The starting design is a helical minibinder of 71 residues that lays its first and third helices against creatinine amidohydrolase from Clostridia, on a patch made mostly of loops. Every structure and outcome described here comes from a computed prediction, and none from a lab measurement.

The target sequence is: MRNLFYQNWTTASRNIRESEGVLLTLGSVEEHGLHLPLGTDTILAHAFAQEICEREDMYYYPCITYGQVWSAREFESTISISPACLENYCLQAVESVMRASPRRIILYSFHNGNHKVIEEVLRTLADRGTGDHVYHMKAAGIEKKAGHILTTPLWNGSVWHAGELETSLMLYVKEELVDMKAVTTEFPPVPLLYGKKPVPWRTFIESGAFGDASAATAEKGRELFELICRELQEQIRCIKEGENYERN

The starting binder is: SEEQEEADFANFQVLARFFFDMKGGATEEQIQEFLRLARQAFRDNAGLDVYARYRKLFPMQRQWQKERGIN

Computed backbone of the complex, before any changes:
Amino acid sequence: MRNLFYQNWTTASRNIRESEGVLLTLGSVEEHGLHLPLGTDTILAHAFAQEICEREDMYYYPCITYGQVWSAREFESTISISPACLENYCLQAVESVMRASPRRIILYSFHNGNHKVIEEVLRTLADRGTGDHVYHMKAAGIEKKAGHILTTPLWNGSVWHAGELETSLMLYVKEELVDMKAVTTEFPPVPLLYGKKPVPWRTFIESGAFGDASAATAEKGRELFELICRELQEQIRCIKEGENYERN
Amino acid sequence: SEEQEEADFANFQVLARFFFDMKGGATEEQIQEFLRLARQAFRDNAGLDVYARYRKLFPMQRQWQKERGIN
């Protein structure tokens, strides 16, 4: 059992000290079209945390469930936490975990909206002189690496929100929460100012899901899950290699 | 309208280029060759809504690319 949530404090403290480190994950409560639950990012972050910690001899805390969701926040039932609030929350969580003396603390968000907040957390820790073994990992380059698995294009070349990729992952991880009868296909033209300034998604996408979720399958989900796990393990390997280099 | 039809196909051209890039890319000549075929197929499906028309073109593009080693 790698989930610290179910351990008493003395067992958890020993496990943290004796392991390769602690994984703190972030998710969101965010619209995911008509066919995926609000908790999709959190469900997937938890699934990756469970698998990665088993493979890498690490332990994980419960996911920080409420994330920064600026783009989709105008869809009803989506909850967005301000960057400043989320940064302060994550800072306090990281600093609390440090008291257990983990070998390393790794932050991982499946939800893309949290990435810049995590980078600010790391900068704040660096400014305080306390972040030497606090890292951010992400499965970089999935857009291209998934090309052998996906059979439809990603919107704007990179957006997988509630589309083929994310729906396939959910069909593999938590099929009972996916309503394939409600899937949509939506490929709006990219707004001219997209990437030049923030554009709320509600102004140009109707369903809240990008791409063609009807192409999703559980088998694609299994392959995507394994691909992302291997990318995260490569990030952990690079972290450990970088630590060894700095000691010399 | 004819203006809307052209705008809809222009959007498909953007998607098709992303799809080529996902598979390692293609020459501009290859892209234009495929887009000529896709335009006719798009017209042939004019009875469908725009996203259903796109959905029919993606397998066509996948097969066209596979036949030419762009995968």

On the binder's first helix, Asn11 and Leu15 meet the target's Phe187, while Phe18, Phe19, Met22 and Lys23 follow the target from Gly147 to Gly157. On the third helix, Tyr51, Tyr54 and Phe58 gather around the same Phe187, Arg55 reaches the target's Thr185 and Asp212, and Arg62 rests against its Thr151. Each variant is compared with the parent sequence, meaning the best design so far.

The first mutation is R62L, on the third helix, where the arginine touches the target's Thr151 without a salt bridge or hydrogen bond to the target. Due to R62L, the predicted interaction is reinforced. Leucine touches the same threonine, so the gain does not come from a new partner. A compact nonpolar side chain may suit the threonine's methyl group better than a long, flexible, charged one, and leucine is also comfortable in a helix. R62L becomes part of the parent sequence.

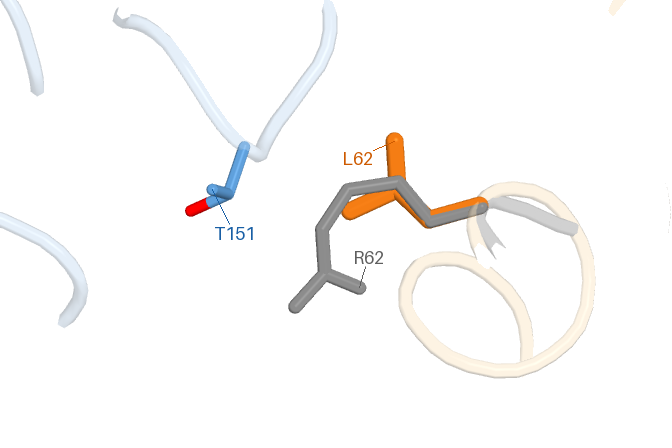
R62L beside the target's Thr151, with the old side chain in gray, the new one in orange and the target in blue. Here and below, any dashes link polar atoms that lie close in one sampled model; the discussion ignores those that don't recur across predictions.

F58Y adds a hydroxyl to a third-helix ring that sits among the target's Thr152, Pro153 and Phe187. The complex formed with this variant is likely much looser than with the parent sequence. The tyrosine keeps those neighbors and even makes a hydrogen bond to the target's Asp212. Perhaps burying a hydroxyl costs more than that bond returns, or it disturbs the aspartate's pairing with the binder's Arg55. An extra hydrogen bond is not automatically a gain, and Phe58 stays.

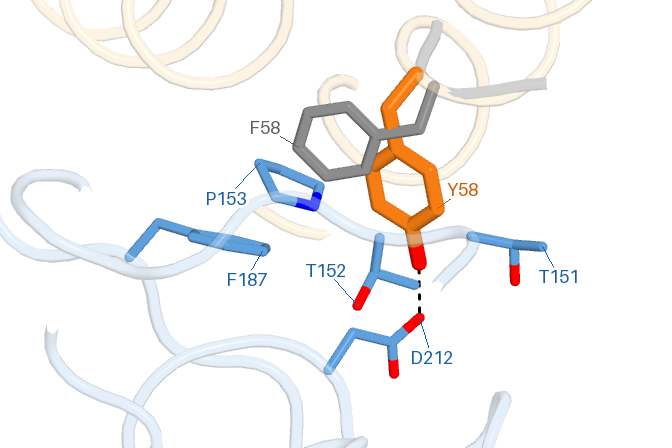
F58Y with the target's Thr151, Thr152, Pro153, Phe187 and Asp212.

Let's talk about F19Y and Y51L together. The binder's Phe19 lies along the target's Thr151, Thr152 and Pro153, and its Tyr51 covers Thr185, Glu186 and Phe187. The pair is predicted to hurt binding badly. The binder no longer settles into a reliable position, so there are no new contacts to interpret. One mutation adds a polar group and the other removes a ring, but this variant alone cannot apportion the damage. Neither is kept.

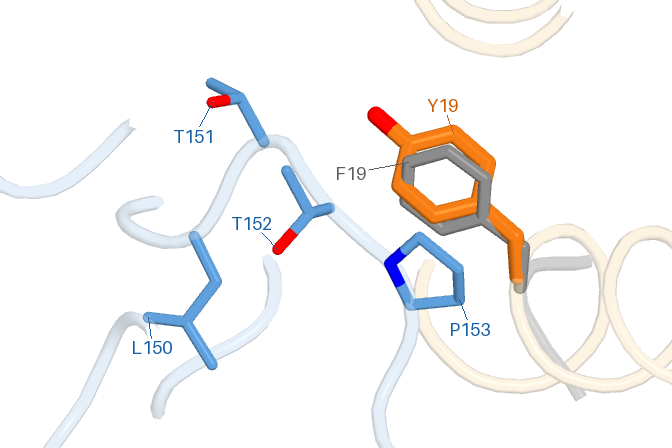
F19Y, one mutation of the pair, with the target's Leu150 through Pro153.

Next come Q32E and R55K. Gln32, on the binder's second helix, has no lasting contact with the target, while Arg55 forms a salt bridge with the target's Asp212. In the presence of both mutations, predicted binding appears essentially unaffected. Glu32 also stays clear of the target, and Lys55 preserves the salt bridge while adding a hydrogen bond to the target's Ser214. This suggests that either positive side chain can serve here. With nothing clearly gained, the parent sequence stands.

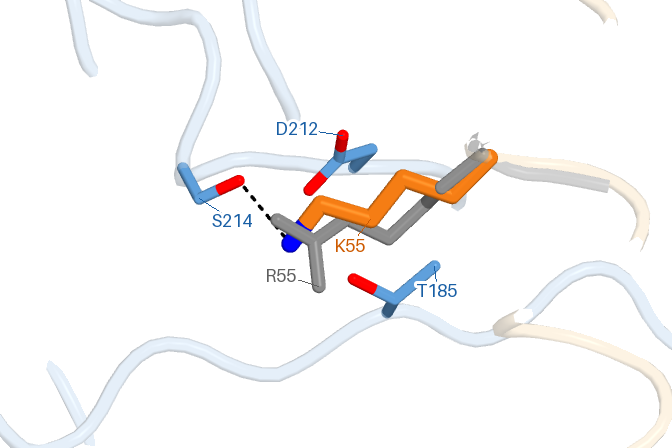
R55K with the target's Thr185, Asp212 and Ser214.

V14Q changes a first-helix valine that makes no consistent contact with the target. With V14Q in place, the binder appears to roughly match the parent sequence in predicted binding. The glutamine finds no steady partner either. Although its neighbor Leu15 is in the interface, position 14 probably points far enough away to accept a longer, polar side chain. The mutation is not carried forward.

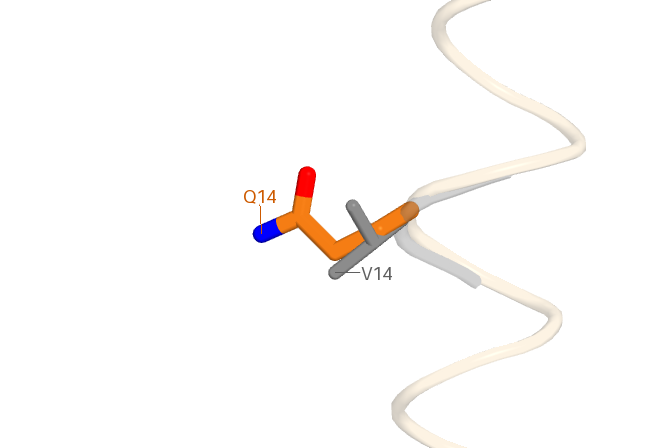
V14Q, with no target residue near enough to be drawn.

Y54H alters a third-helix tyrosine that leans on the target's Phe187. Due to this mutation, the modelled interaction is severely undermined. Histidine still reaches Phe187, so the list of partners does not explain the drop. Its ring is smaller and more polar, however, and plausibly covers the phenylalanine less well. The parent sequence keeps Tyr54.

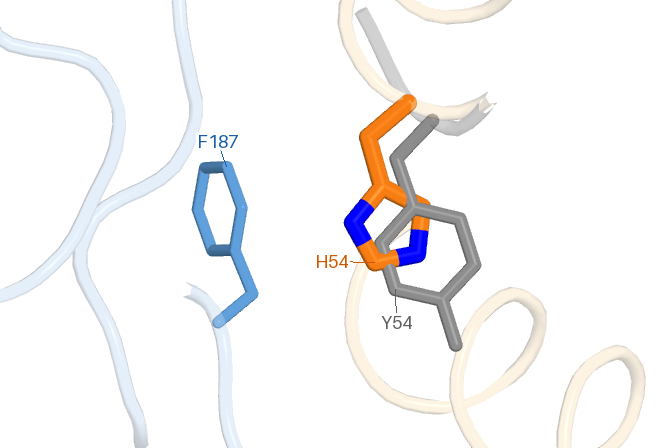
Y54H next to the target's Phe187.

The next variant combines N11Q and Y54R. The binder's Asn11 hydrogen bonds to the backbone of the target's Phe187 and touches Pro189, while Tyr54 meets the Phe187 side of the site from the third helix. The resulting complex is likely far looser than the parent's, and the prediction offers no dependable placement for the binder. Glutamine may be too long for the backbone hydrogen bond, and arginine may be a poor substitute for an aromatic ring. Either could be responsible, and both are dropped.

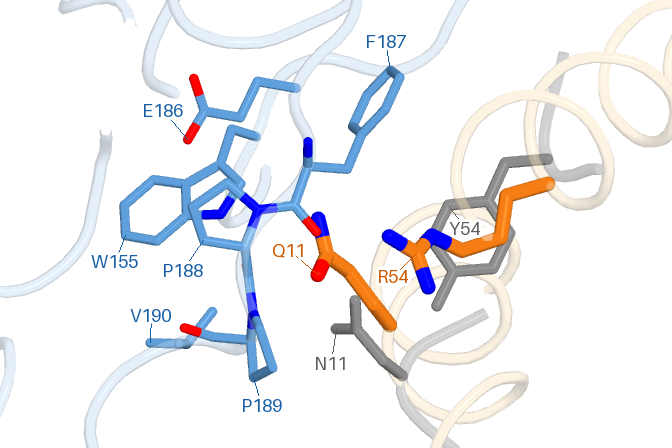
N11Q and Y54R laid onto the parent's pose, near the target's Trp155 and Glu186 through Val190.

Let's turn to R55F, which puts an aromatic ring in place of the arginine paired with the target's Asp212. It is predicted to hurt binding greatly, and the binder's position becomes uncertain. Phenylalanine cannot form a salt bridge and would bring a bulky, oily surface up to a carboxylate. Since lysine was tolerated here, losing the positive charge is a reasonable explanation, though the ring's shape may contribute. Arg55 remains.

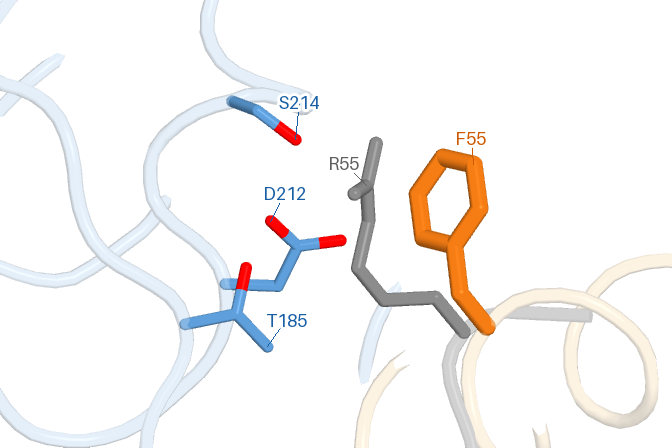
R55F with the target's Thr185, Asp212 and Ser214.

N11Y replaces the small first-helix amide that bonds to the target's Phe187 backbone and touches Pro189. In its presence, predicted binding appears sharply diminished, with no trustworthy arrangement of the two chains. A backbone hydrogen bond needs the right reach and angle, and a tyrosine probably overshoots while crowding the loop. This time the mutation acts alone, so position 11 itself is sensitive. Asn11 is retained.

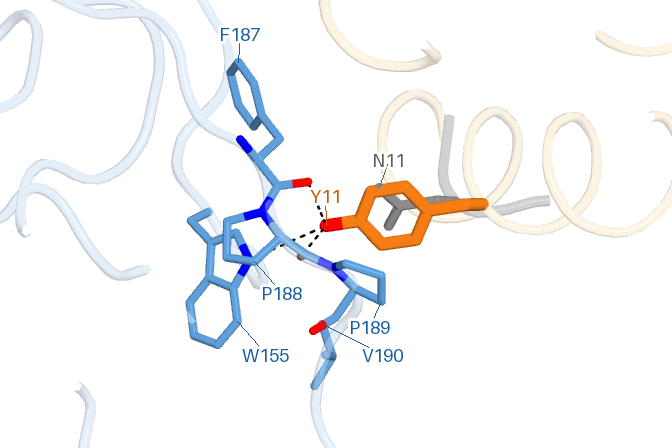
N11Y with the target's Trp155 and Phe187 through Val190.

L15P and R55L change both interface helices at once. The binder's Leu15 sits against the target's Phe187, and Arg55 supplies the salt bridge to Asp212. With these in place, the binder is expected to underperform the parent sequence by a wide margin. No convincing complex emerges. Proline lacks the backbone NH that a helix needs and tends to kink it, while leucine cannot complement an aspartate. Both are plausible causes that cannot be separated here, and the pair is discarded.

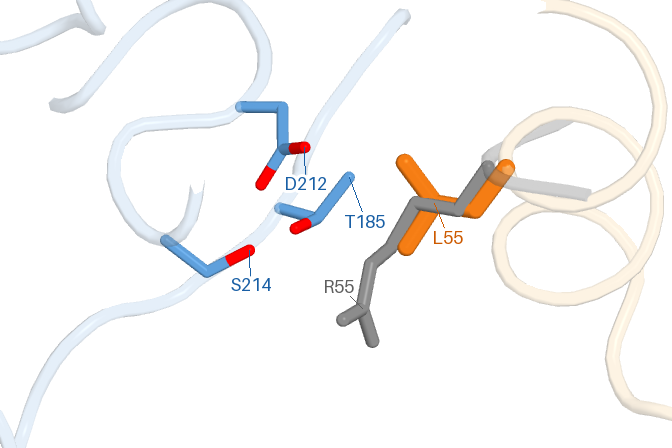
R55L, one mutation of the pair, with the target's Thr185, Asp212 and Ser214.

In the variant with F18Y and L62F, the residues replaced are Phe18, which touches the target's Asn156 and Gly157, and Leu62, which touches its Thr151. Due to these mutations, the predicted interaction is heavily undermined. Tyr18 shifts to the target's Pro153, Leu154 and Gly157 and hydrogen bonds to the backbone of Glu143, while Phe62 stays on Thr151. Meanwhile, the binder's Met22 loses Leu150 and Pro153, and its Lys23 loses the hydrogen bond to Gly147. The added bulk may displace the end of the first helix, though neither mutation can be singled out. The parent sequence is unchanged.

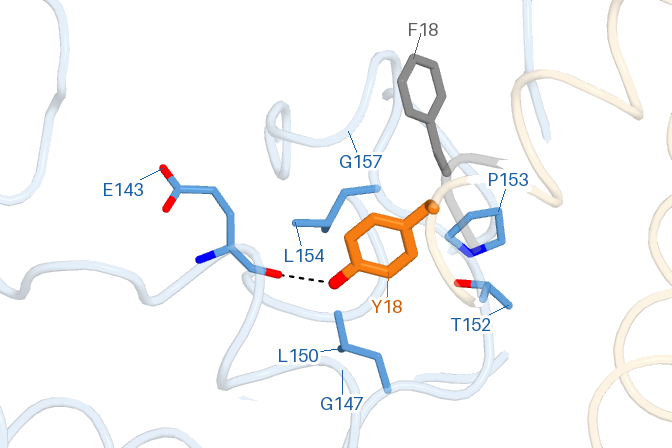
F18Y, one mutation of the pair, with target residues including Glu143, Pro153, Leu154 and Gly157.

K23Y replaces a lysine that touches the target's Gly147 and hydrogen bonds to the backbones of Gly147 and Leu150. The complex with K23Y is likely looser than with the parent sequence. Tyrosine keeps the interactions with Gly147 but loses the bond to Leu150, and the binder's Arg55 sits less closely against Asp212. A flexible lysine can offer its amino group to several carbonyls where a target helix gives way to a loop, which a rigid ring with a hydroxyl probably cannot match. Lys23 stays.

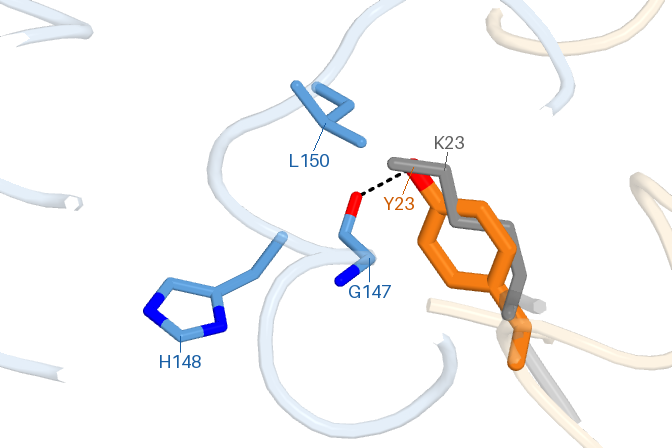
K23Y with the target's Gly147, His148 and Leu150.

Now consider F19Y on its own, at the ring that lies along the target's Thr151, Thr152 and Pro153. It is predicted to hurt binding a great deal. Tyrosine keeps the same neighbors, and the binder's Met22 loses touch with Pro153, a small change that hardly explains so large a drop. The hydroxyl finds no hydrogen bond on the target and may simply have too little room. F19Y is rejected, and since it could account for the earlier result with Y51L, the effect of that leucine remains unknown.

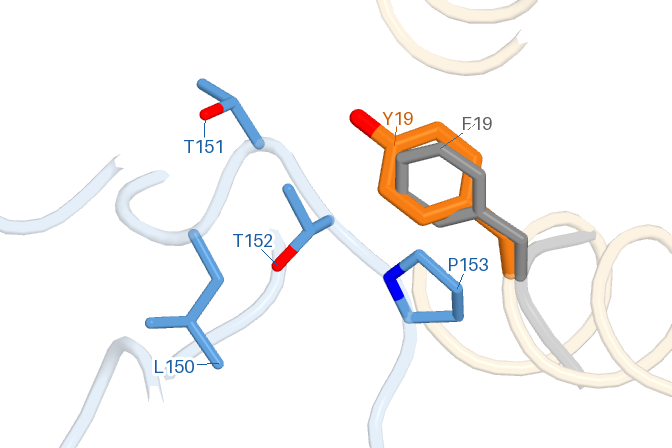
F19Y with the target's Leu150, Thr151, Thr152 and Pro153.

F18D swaps the ring beside the target's Asn156 and Gly157 for a short, acidic side chain. In the presence of F18D, predicted binding appears about the same. The aspartate gives up Asn156 but stays against Gly157 and hydrogen bonds to its backbone, while the binder's Met22 again loses Pro153. A polar contact may be compensating for the lost ring, which suggests that position 18 need not be hydrophobic. The parent sequence keeps its phenylalanine.

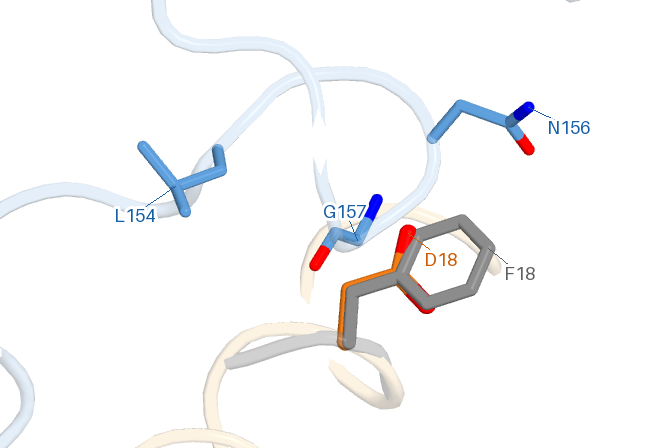
F18D with the target's Leu154, Asn156 and Gly157.

F18L and M22W lie a turn apart on the first helix. Phe18 touches the target's Asn156 and Gly157, and in the current parent Met22 nestles among Gly147, Leu150, Pro153 and Leu154. With both in place, the binder appears to underperform the parent sequence in the prediction. Each new residue keeps the old partners, and Trp22 adds a hydrogen bond to the target's Glu143 backbone, but the binder's Lys23 sits less closely against Gly147. The large indole may nudge the helix, although F18L could also contribute. Neither mutation is adopted.

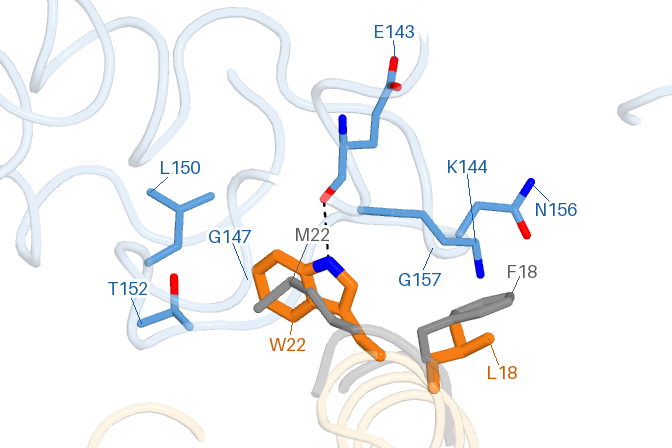
M22W and F18L with target residues including Glu143, Gly147, Leu150, Asn156 and Gly157.

R55A and F58L shrink neighboring side chains on the third helix, the arginine paired with the target's Asp212 and the ring among Thr152, Pro153 and Phe187. Due to this pair, the computed interaction is greatly undermined, and the binder has no well-defined seat on the target. Alanine removes the charge, and leucine presumably fills less of the space between the target's loops. Their separate effects are unknown, and both are left behind.

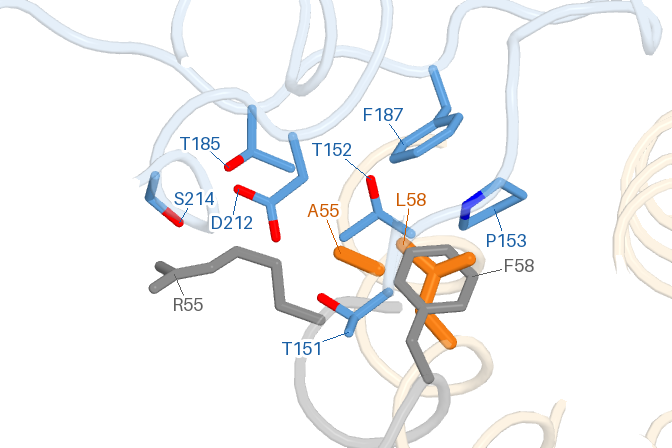
F58L and R55A with target residues including Thr152, Pro153, Phe187 and Asp212.

Another variant pairs F19L with Y51N. The binder's Phe19 runs along the target's Thr151, Thr152 and Pro153, and its Tyr51 lies over Thr185, Glu186 and Phe187. This complex is likely tighter than the one with the parent sequence. Leu19 keeps Thr152 and Pro153, and Asn51 keeps Thr185 and Glu186 while hydrogen bonding to the Phe187 backbone. The binder's Leu15 now reaches Pro153, as Met22 lets go of it. Smaller side chains may let the helices settle closer, and the new bond may help, but the credit belongs to the pair. Both mutations are carried forward.

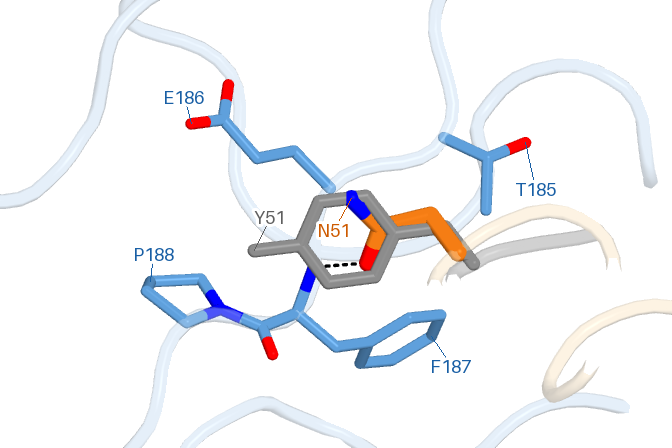
Y51N, one mutation of the pair, with the target's Thr185 through Pro188.

That makes the best design the one carrying F19L, Y51N and R62L. It is predicted to bind far better than the starting design, and its interface is modelled with confidence.

Its sequence is: SEEQEEADFANFQVLARFLFDMKGGATEEQIQEFLRLARQAFRDNAGLDVNARYRKLFPMQLQWQKERGIN

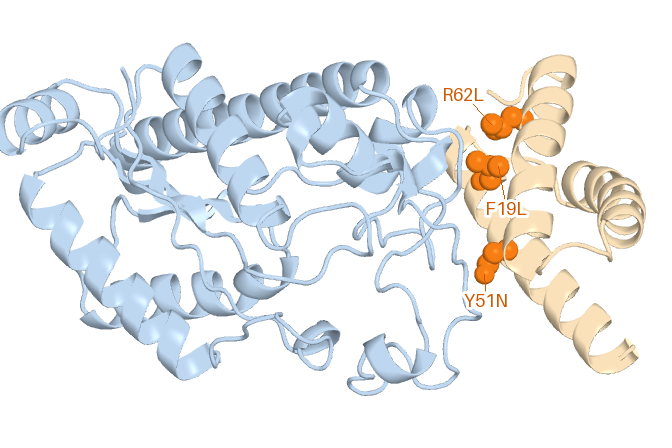
The whole final complex, with the target in pale blue, the binder in pale orange and the side chains that differ from the start as orange spheres.

The predictions favor a binder that surrounds the target's Phe187 and Pro153 with well-fitted, largely nonpolar side chains: leucines at binder positions 15 and 19, tyrosine at 54 and phenylalanine at 58. Leucine at 62 suits the target's Thr151, and methionine at 22 lies against Gly147 and Leu150. Around these, they favor polar groups that reach the target's backbone, with asparagines at 11 and 51 bonding to Phe187 and lysine at 23 bonding to Gly147 and Leu150. Position 55 does best with a positive charge near the target's Asp212, although in the final model the arginine touches that residue and hydrogen bonds to Thr185 without a clear salt bridge. Position 18 accepts phenylalanine or aspartate, and positions 14 and 32 look permissive.

The predictions argue against tyrosine at 11, 19, 23 or 58, histidine at 54 and uncharged replacements at 55. Proline in the first helix and extra bulk at 18, 22 or 62 are also suspect, though these were seen only in combinations. On this target, the models favor side chains of the right size and polarity, and a new hydrogen bond does not make up for a poor fit.